# Mutating a nanobody against a Panacea domain protein

The target is the Antitoxin SocA-like Panacea domain-containing protein.

Target sequence: MDIWTVADWFLKREAMDHSKLEGMVYLSYAWFYALHHQALFETPGFEALPTYIAEPRLFEKYKASGHKKLMFQGDVNVGKEMDAFLESVYRIYAPADGEALSSYLRQSAPYQKARARQGDFRIALKDMQAYYERQVQSDD

Starting nanobody, numbered sequentially like the target: QVQLVESGGGLVQPGGRLRLSCAASGFNFKRKVLQWYRQSPGTERELVAAIRNFYKRADYGDSVKGRFTISRDNAKTTVYLEMNSLKPEDTATYYCSAASVVSEYWGRGTQVTVSS

In silico complex, binder last:
């Protein structure tokens, strides 16, 4: 699937600010890999910015919007299984606003490890993978 | 073995109060969103309230906002629903639910009937 379809899936359900959208896309990628051992979309480049996690492609597309809520602009059709997966992510996280979601994500090890690196704030996919796989394993 | 056991339902007059409890075991309680849903015969199950560990503000359905309060006790692995100013339209089976991205568990329900 491509990153734009994931983003539009959330924007179809709710107008949200950029930081919330970024957080929802990040969580979708992280949980999908932890559950299925497959990339949700190609070539993620998540970065630990000072206040939230951002993906450069989403950041570039929406940087001009500032703090305005982003809105749905087309139809989004994913398969039945993918729709159920994204709905599960949405159900868990969507009531938090962008600030609350970003604050939650900043407490996670992948974010903190990326922030600790000098000159490179990219979230290491191995750190993300390890963190969310542990949560799958400890779900019971 | 996963268990969610609701209690505290019953018959109450309009304007009355009830406190529902849901005792949970067999799963990682702290990692779940705890929820109350309700369903009347012939209708779809609707969200009443939800509470998350990572986000302190609870969610409420529009029809119960201001009258119901959800809370959780992680040490006792129990979620509560305090129901005040009960109305006949609150009559339903109330279900406890625990959900994460990985799993979703449901209790068997407890009946709440608000009638004169």
């Amino acid at each position: 699937m491509d990153i734009w379809t994931v983003a539009d899936w959330f924007l179809k359900r709710e107008a949200m600010d950029h930081s919330k959208l970024e957080g929802m896309v990040y969580l979708s990628y992280a949980w999908f890999y932890a559950l299925h051992h497959q990339a949700l979309f190609e070539t993620p480049g998540f970065e630990a910015l000072p206040t939230y996690i951002a993906e450069p492609r989403l950041f570039e597309k929406y940087k001009a919007s500032g703090h305005k809520k982003l809105m749905f602009q087309g139809d989004v059709n994913v398969g039945k299984e993918m729709d159920a997966f994204l709905e599960s992510v949405y159900r868990i996280y969507a009531p938090a606003d962008g600030e609350a979601l970003s604050s939650y994500l900043r407490q996670s090890a992948p974010y903190q490890k990326a922030r600790a690196r000098q000159g490179d704030f990219r979230i290491a996919l191995k750190d993300m993978q390890a963190y969310y796989e542990r949560q799958v394993q400890s779900d019971d | 073995q996963v268990q969610l056991v609701e209690s505290g339902g019953g018959l109450v007059q309009p304007g009355g109060r009830l406190r529902l409890s849901c005792a949970a075991s067999g799963f990682n309680f702290k990692r779940k969103v705890l929820q109350w849903y309700r369903q009347s015969p012939g209708t779809e199950r609707e969200l009443v309230a939800a509470i998350r560990n990572f986000y302190k503000r609870a969610d409420y359905g529009d029809s119960v906002k201001g009258r119901f309060t959800i809370s959780r006790d992680n040490a006792k692995t129990t979620v509560y629903l305090e129901m005040n100013s009960l109305k006949p339209e609150d009559t339903a089976t109330y279900y406890c639910s625990a959900a994460s991205v990985v799993s979703e568990y449901w209790g068997r329900g407890t009946q709440v009937t608000v009638s004169s």

All structures here are computed, and each mutation's effect is inferred from a predicted interface rather than measured.

## Ala99Trp and Glu104Asp

The nanobody's CDR3 gets tryptophan in place of Ala99, which grazes target Arg91 and Ile92, and aspartate in place of Glu104, which salt-bridges Arg91. Is predicted binding preserved?

No, it's reduced, so the starting design remains the parent. Trp99 rests against Arg91, but the salt bridge disappears, probably because aspartate is too short. Either mutation could be responsible.

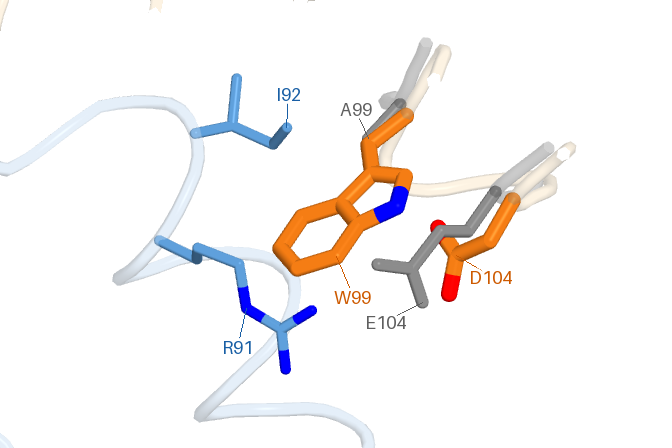
Trp99 and Asp104 near target Arg91 and Ile92, with old side chains gray, new ones orange and target residues blue. Throughout, dashed lines are the polar contacts of just the one model drawn; only those that persist from model to model count as bonds in the text.

## Lys32Tyr and Val101Leu

CDR1's Lys32 salt-bridges target Asp139, while CDR3's Val101 nestles against target Trp31, Val89 and Ile92. What should we expect from tyrosine in place of Lys32 and leucine in place of Val101?

Binding is expected to diminish, and the parent stays. Leu101 adds target Ser88, and Tyr32 hydrogen-bonds to Asp139. Losing the charge pair may matter, as may the loss of nanobody Asn28's hydrogen bonds nearby.

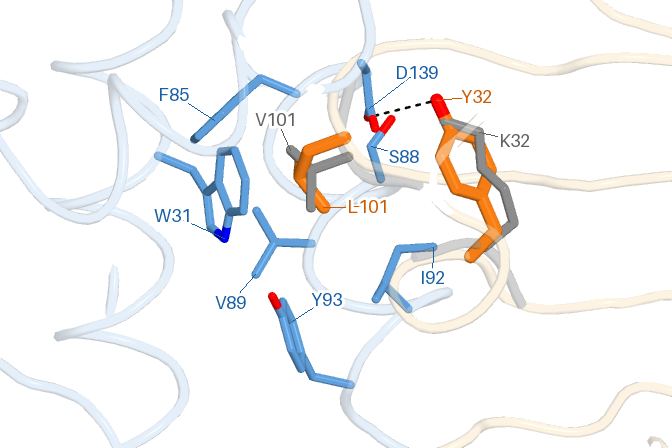
Leu101 and Tyr32 with target Trp31, Ser88, Val89, Ile92 and Asp139.

## Arg52Phe and Ser103Gly

CDR2's Arg52 hydrogen-bonds to the backbone of target Arg91 and Ile92 and touches Pro95; CDR3's Ser103 hydrogen-bonds to target Asp139. Does phenylalanine in place of Arg52, with glycine in place of Ser103, improve complementarity?

No, predicted binding worsens greatly. Phe52 keeps only Pro95, and Gly103 makes no lasting contact. A likely cost is that the ring cannot replace arginine's hydrogen bonds.

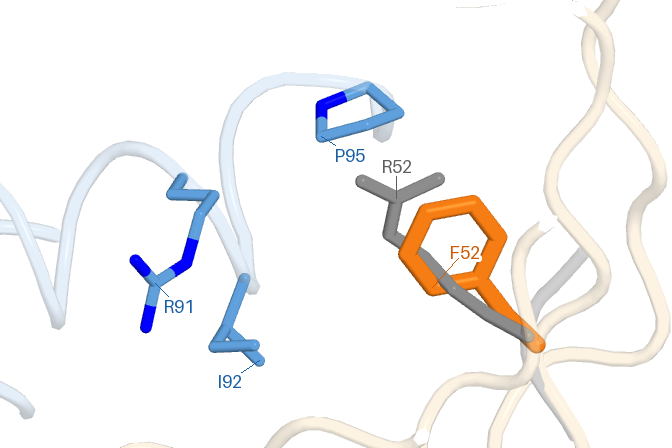
Phenylalanine in place of Arg52, beside target Arg91, Ile92 and Pro95.

## Lys32Tyr and Phe54Trp

This step combines tyrosine in place of Lys32, target Asp139's partner, with tryptophan in place of CDR2's Phe54, which contacts target Ile92, Tyr93 and Tyr104. Is this predicted to be the better binder?

No, it is predicted comparable, and the parent stays. Tyr32 disengages, while Trp54 trades Ile92 for target Ala96. A gain at one position may offset a loss at the other.

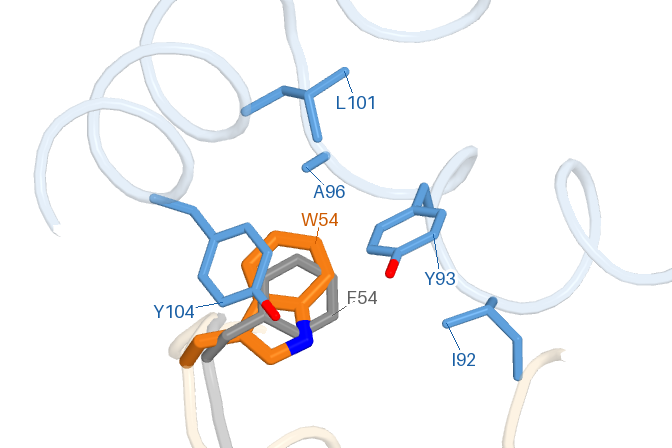
Tryptophan in place of Phe54, among target Ile92, Tyr93, Ala96 and Tyr104.

## Arg31Asn and Phe54Trp

Tryptophan in place of Phe54 returns to the same target tyrosines, now with asparagine in place of CDR1's Arg31, which hydrogen-bonds to target Gln135 and Ser138. Is predicted binding preserved?

Preserved and improved, so both mutations enter the parent. Asn31 only brushes Ser138, while Trp54 lies against target Tyr93, Ala96 and Tyr104. The broader ring plausibly suits this aromatic patch, though neither mutation is tested alone.

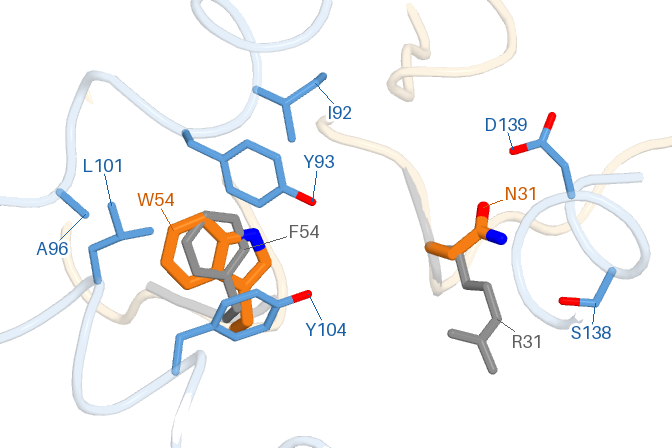
Trp54 and Asn31 with target Tyr93, Ala96, Tyr104 and Ser138.

## Val101Trp

Nanobody Val101 faces a hydrophobic pocket formed by the target's helical residues Trp31, Val89 and Ile92. What is the expected effect of tryptophan in its place?

It is expected to diminish binding sharply, and is dropped. The nanobody can no longer be placed reliably, so its contacts are unknown. Perhaps the rigid double ring is too bulky.

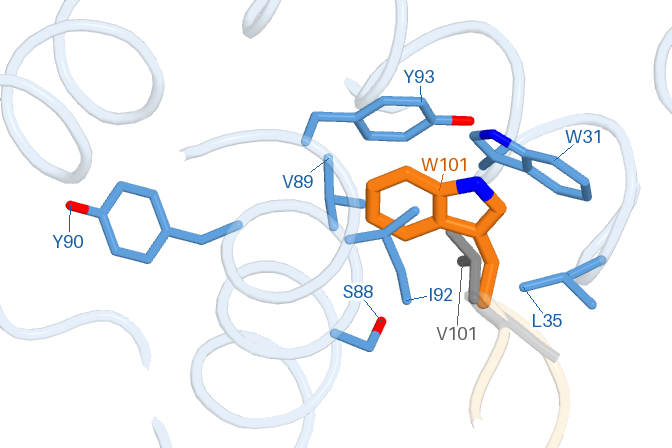
Tryptophan in place of Val101, overlaid on the parent's pose near target Trp31, Val89 and Ile92.

## Asn31Lys and Val101Met

Now take lysine in place of Asn31, which skims target Ser138, and methionine in place of Val101, in that same pocket. Does complementarity improve?

No, predicted binding is about unchanged, and neither is kept. Lys31 hydrogen-bonds to target Gln135 and Ser138, and Met101 adds target Phe85, Ser88 and Tyr93. Nanobody Ser100 loses a hydrogen bond, but the contacts don't clearly explain the tie.

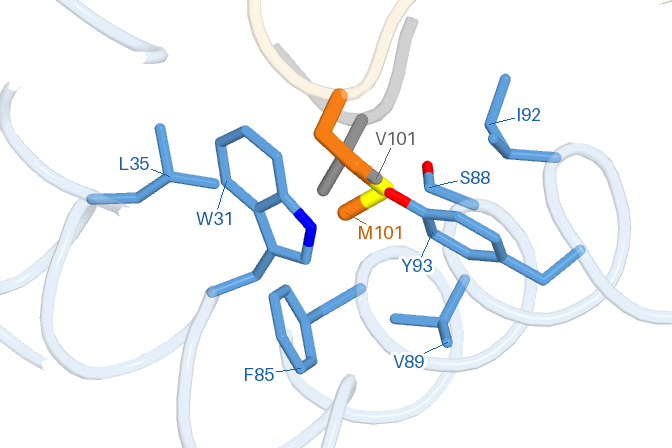
Methionine in place of Val101, among target Trp31, Phe85, Ser88, Val89, Ile92 and Tyr93.

## Asp59Tyr and Tyr105Ser

CDR2's Asp59 leans on target Pro95, and CDR3's Tyr105 grazes target Asp140. Do tyrosine in place of Asp59 and serine in place of Tyr105 give a better predicted binder?

No, a far worse one. Neither new residue holds a contact with the target, though such modest losses hardly explain so large a drop.

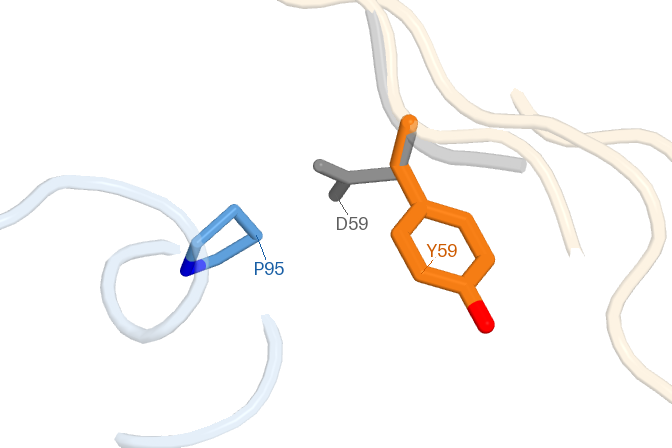
Tyrosine in place of Asp59, near target Pro95.

## Asp59Ser

Is predicted binding preserved with just serine in place of Asp59, the neighbor of target Pro95?

Yes, essentially preserved, and the parent stays. Ser59 scarcely reaches the proline, suggesting that this contact contributes little.

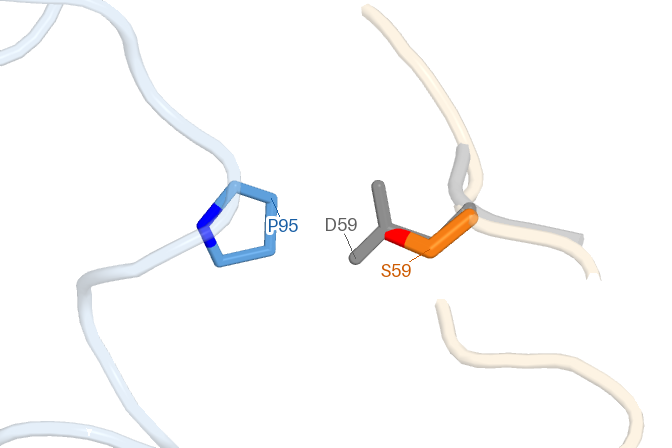
Serine in place of Asp59, near target Pro95.

## Ala99Leu

Nanobody Ala99 makes only glancing contact with target Arg91 and Ile92. What should leucine in its place do?

It is expected to enhance binding, and joins the parent. Leu99 fits against both residues, probably filling space that alanine leaves empty. Elsewhere, nanobody Arg57 gains a hydrogen bond to target Pro95's backbone, while nanobody Ser100 loses one to Arg91.

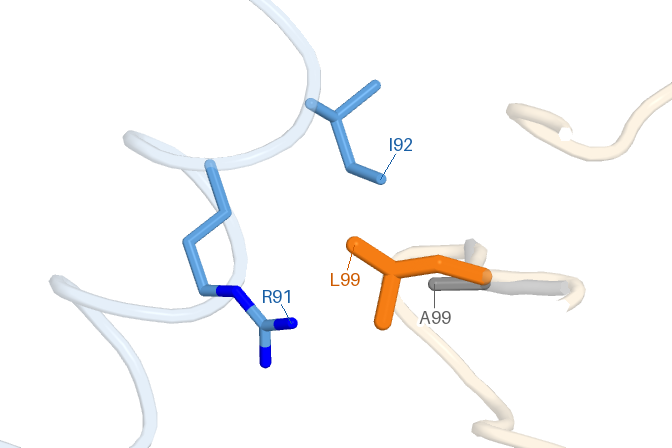
Leucine in place of Ala99, beside target Arg91 and Ile92.

## Phe27Met and Lys32Gly

CDR1 receives methionine in place of Phe27, which brushes target Asp139 and Asp140, and glycine in place of Lys32, which salt-bridges Asp139. Is the fit improved?

No, modelled binding worsens. Met27 remains peripheral, Gly32 loses touch, and nanobody Asn28 releases target Ser138 and Asp139. The positive charge may help hold this acidic tail against CDR1.

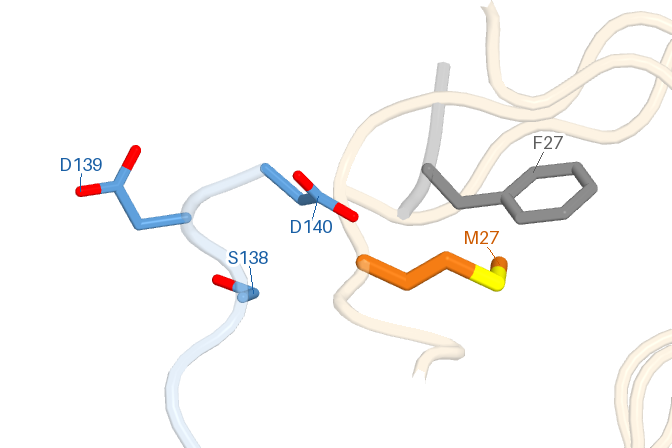
Methionine in place of Phe27, near target Ser138, Asp139 and Asp140.

## Leu99Gly

Nanobody Leu99 sits against target Arg91 and Ile92. Is glycine in its place predicted to bind better?

No, far worse, so leucine stays. Gly99 hardly reaches either residue, and nanobody Arg52 loses its hydrogen bond to Arg91. Glycine probably leaves a gap and loosens CDR3.

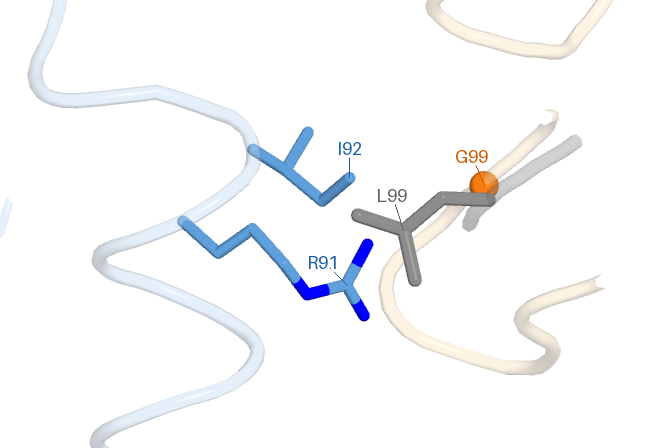
Glycine in place of Leu99, beside target Arg91 and Ile92.

## Tyr55His

CDR2's Tyr55 covers target Pro95, Ala96 and Ala100. Does predicted binding survive histidine in its place?

Yes, essentially intact, and the parent is unchanged. The smaller His55 keeps only Ala96, so tyrosine's wider reach appears dispensable.

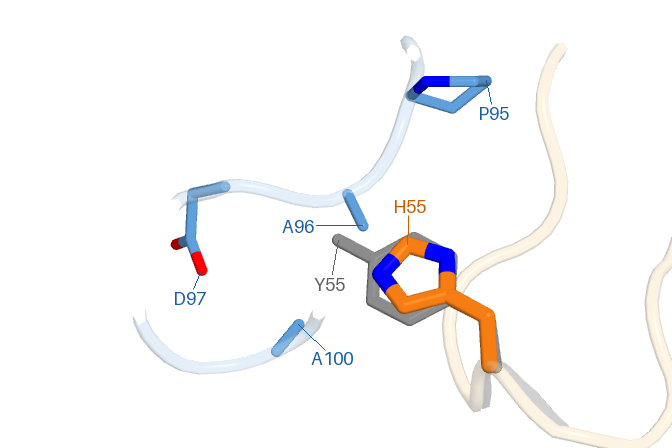
Histidine in place of Tyr55, near target Pro95, Ala96, Asp97 and Ala100.

## Lys32Arg and Val101Met

Nanobody Lys32 holds target Asp139 by its charge and backbone, while Val101 now touches target Trp31 and Val89. What do we expect from arginine in place of Lys32 and methionine in place of Val101?

Binding is expected to strengthen, and both are carried forward. Arg32 keeps the salt bridge without the backbone bond, and Met101 adds target Leu35, Phe85, Ser88 and Ile92. Framework Tyr37 gains a hydrogen bond to target Arg91. Flexible methionine plausibly molds to the pocket, but it brought no gain alongside Lys31, so the credit stays with the pair.

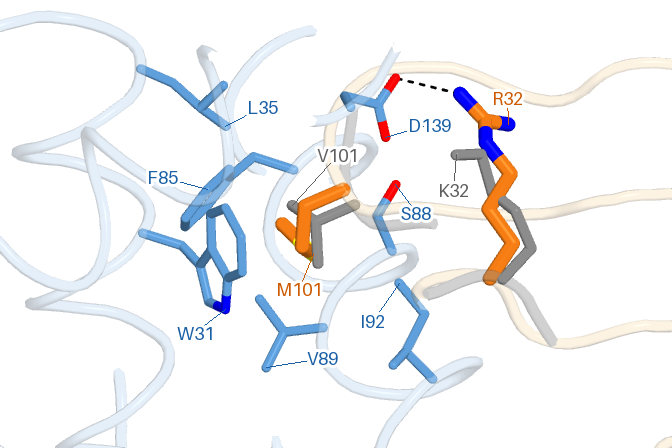
Met101 and Arg32 with target Trp31, Leu35, Phe85, Val89, Ile92 and Asp139.

## Phe27Tyr and Asn28Arg

In CDR1, Phe27 skims the target's tail, and Asn28 hydrogen-bonds to its backbone at Ser138 and Asp139. Do tyrosine in place of Phe27 and arginine in place of Asn28 improve complementarity?

No, predicted binding worsens. Tyr27 just grazes target Asp140, and Arg28 lies along the tail without either hydrogen bond. Backbone pairing may matter more here than added positive charge.

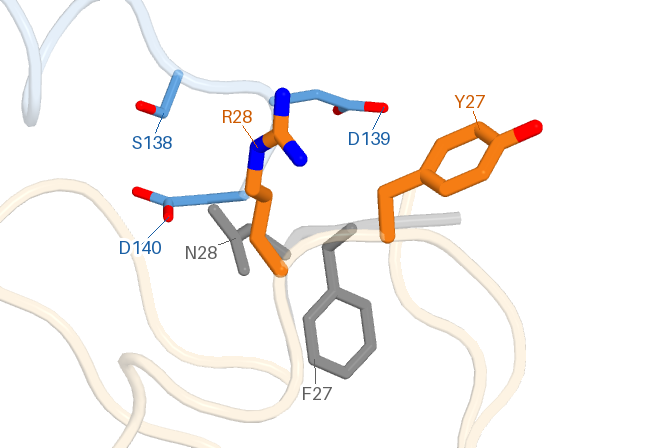
Arg28 and Tyr27 near target Ser138, Asp139 and Asp140.

## Tyr105Asn

In this parent, Tyr105 hydrogen-bonds to target Asp140. Is asparagine in its place predicted to bind better?

No, it is predicted comparable, and tyrosine stays. Asn105 makes no lasting contact, suggesting that the bond to the target's last residue adds little.

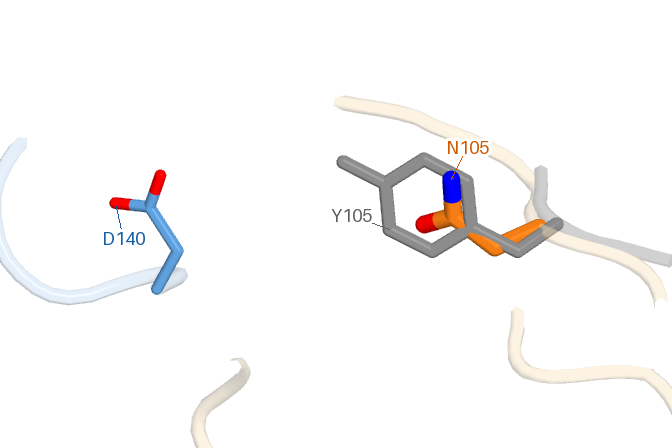
Asparagine in place of Tyr105, near target Asp140.

## What does this target want?

The best design carries Asn31, Arg32, Trp54, Leu99 and Met101, and is predicted to bind far better than the start, with a confidently modelled interface.

Its sequence: QVQLVESGGGLVQPGGRLRLSCAASGFNFKNRVLQWYRQSPGTERELVAAIRNWYKRADYGDSVKGRFTISRDNAKTTVYLEMNSLKPEDTATYYCSALSMVSEYWGRGTQVTVSS

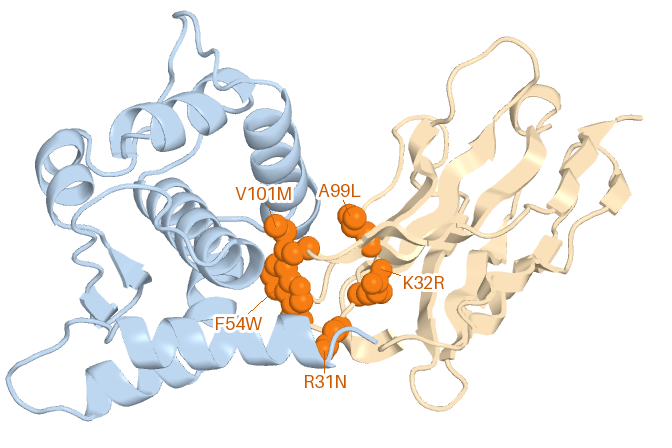
The final complex, with the target pale blue, the nanobody pale orange and the mutated side chains as orange spheres.

The predictions favor hydrophobic side chains sized to their sites: leucine at 99 against target Arg91 and Ile92, methionine at 101 in the pocket around target Trp31, and tryptophan at 54 against target Tyr93 and Tyr104. Only leucine's benefit is shown in isolation.

They also favor keeping the nanobody's polar anchors, though this evidence comes from paired mutations: Arg52 and Asn28 on the target's backbone, Glu104 opposite target Arg91, and a positive charge at 32 opposite target Asp139.

Histidine at 55, serine at 59 and asparagine at 105 are each tolerated. The predictions argue against glycine at 99, tryptophan at 101, and the pairings of Phe52 with Gly103 and Tyr59 with Ser105.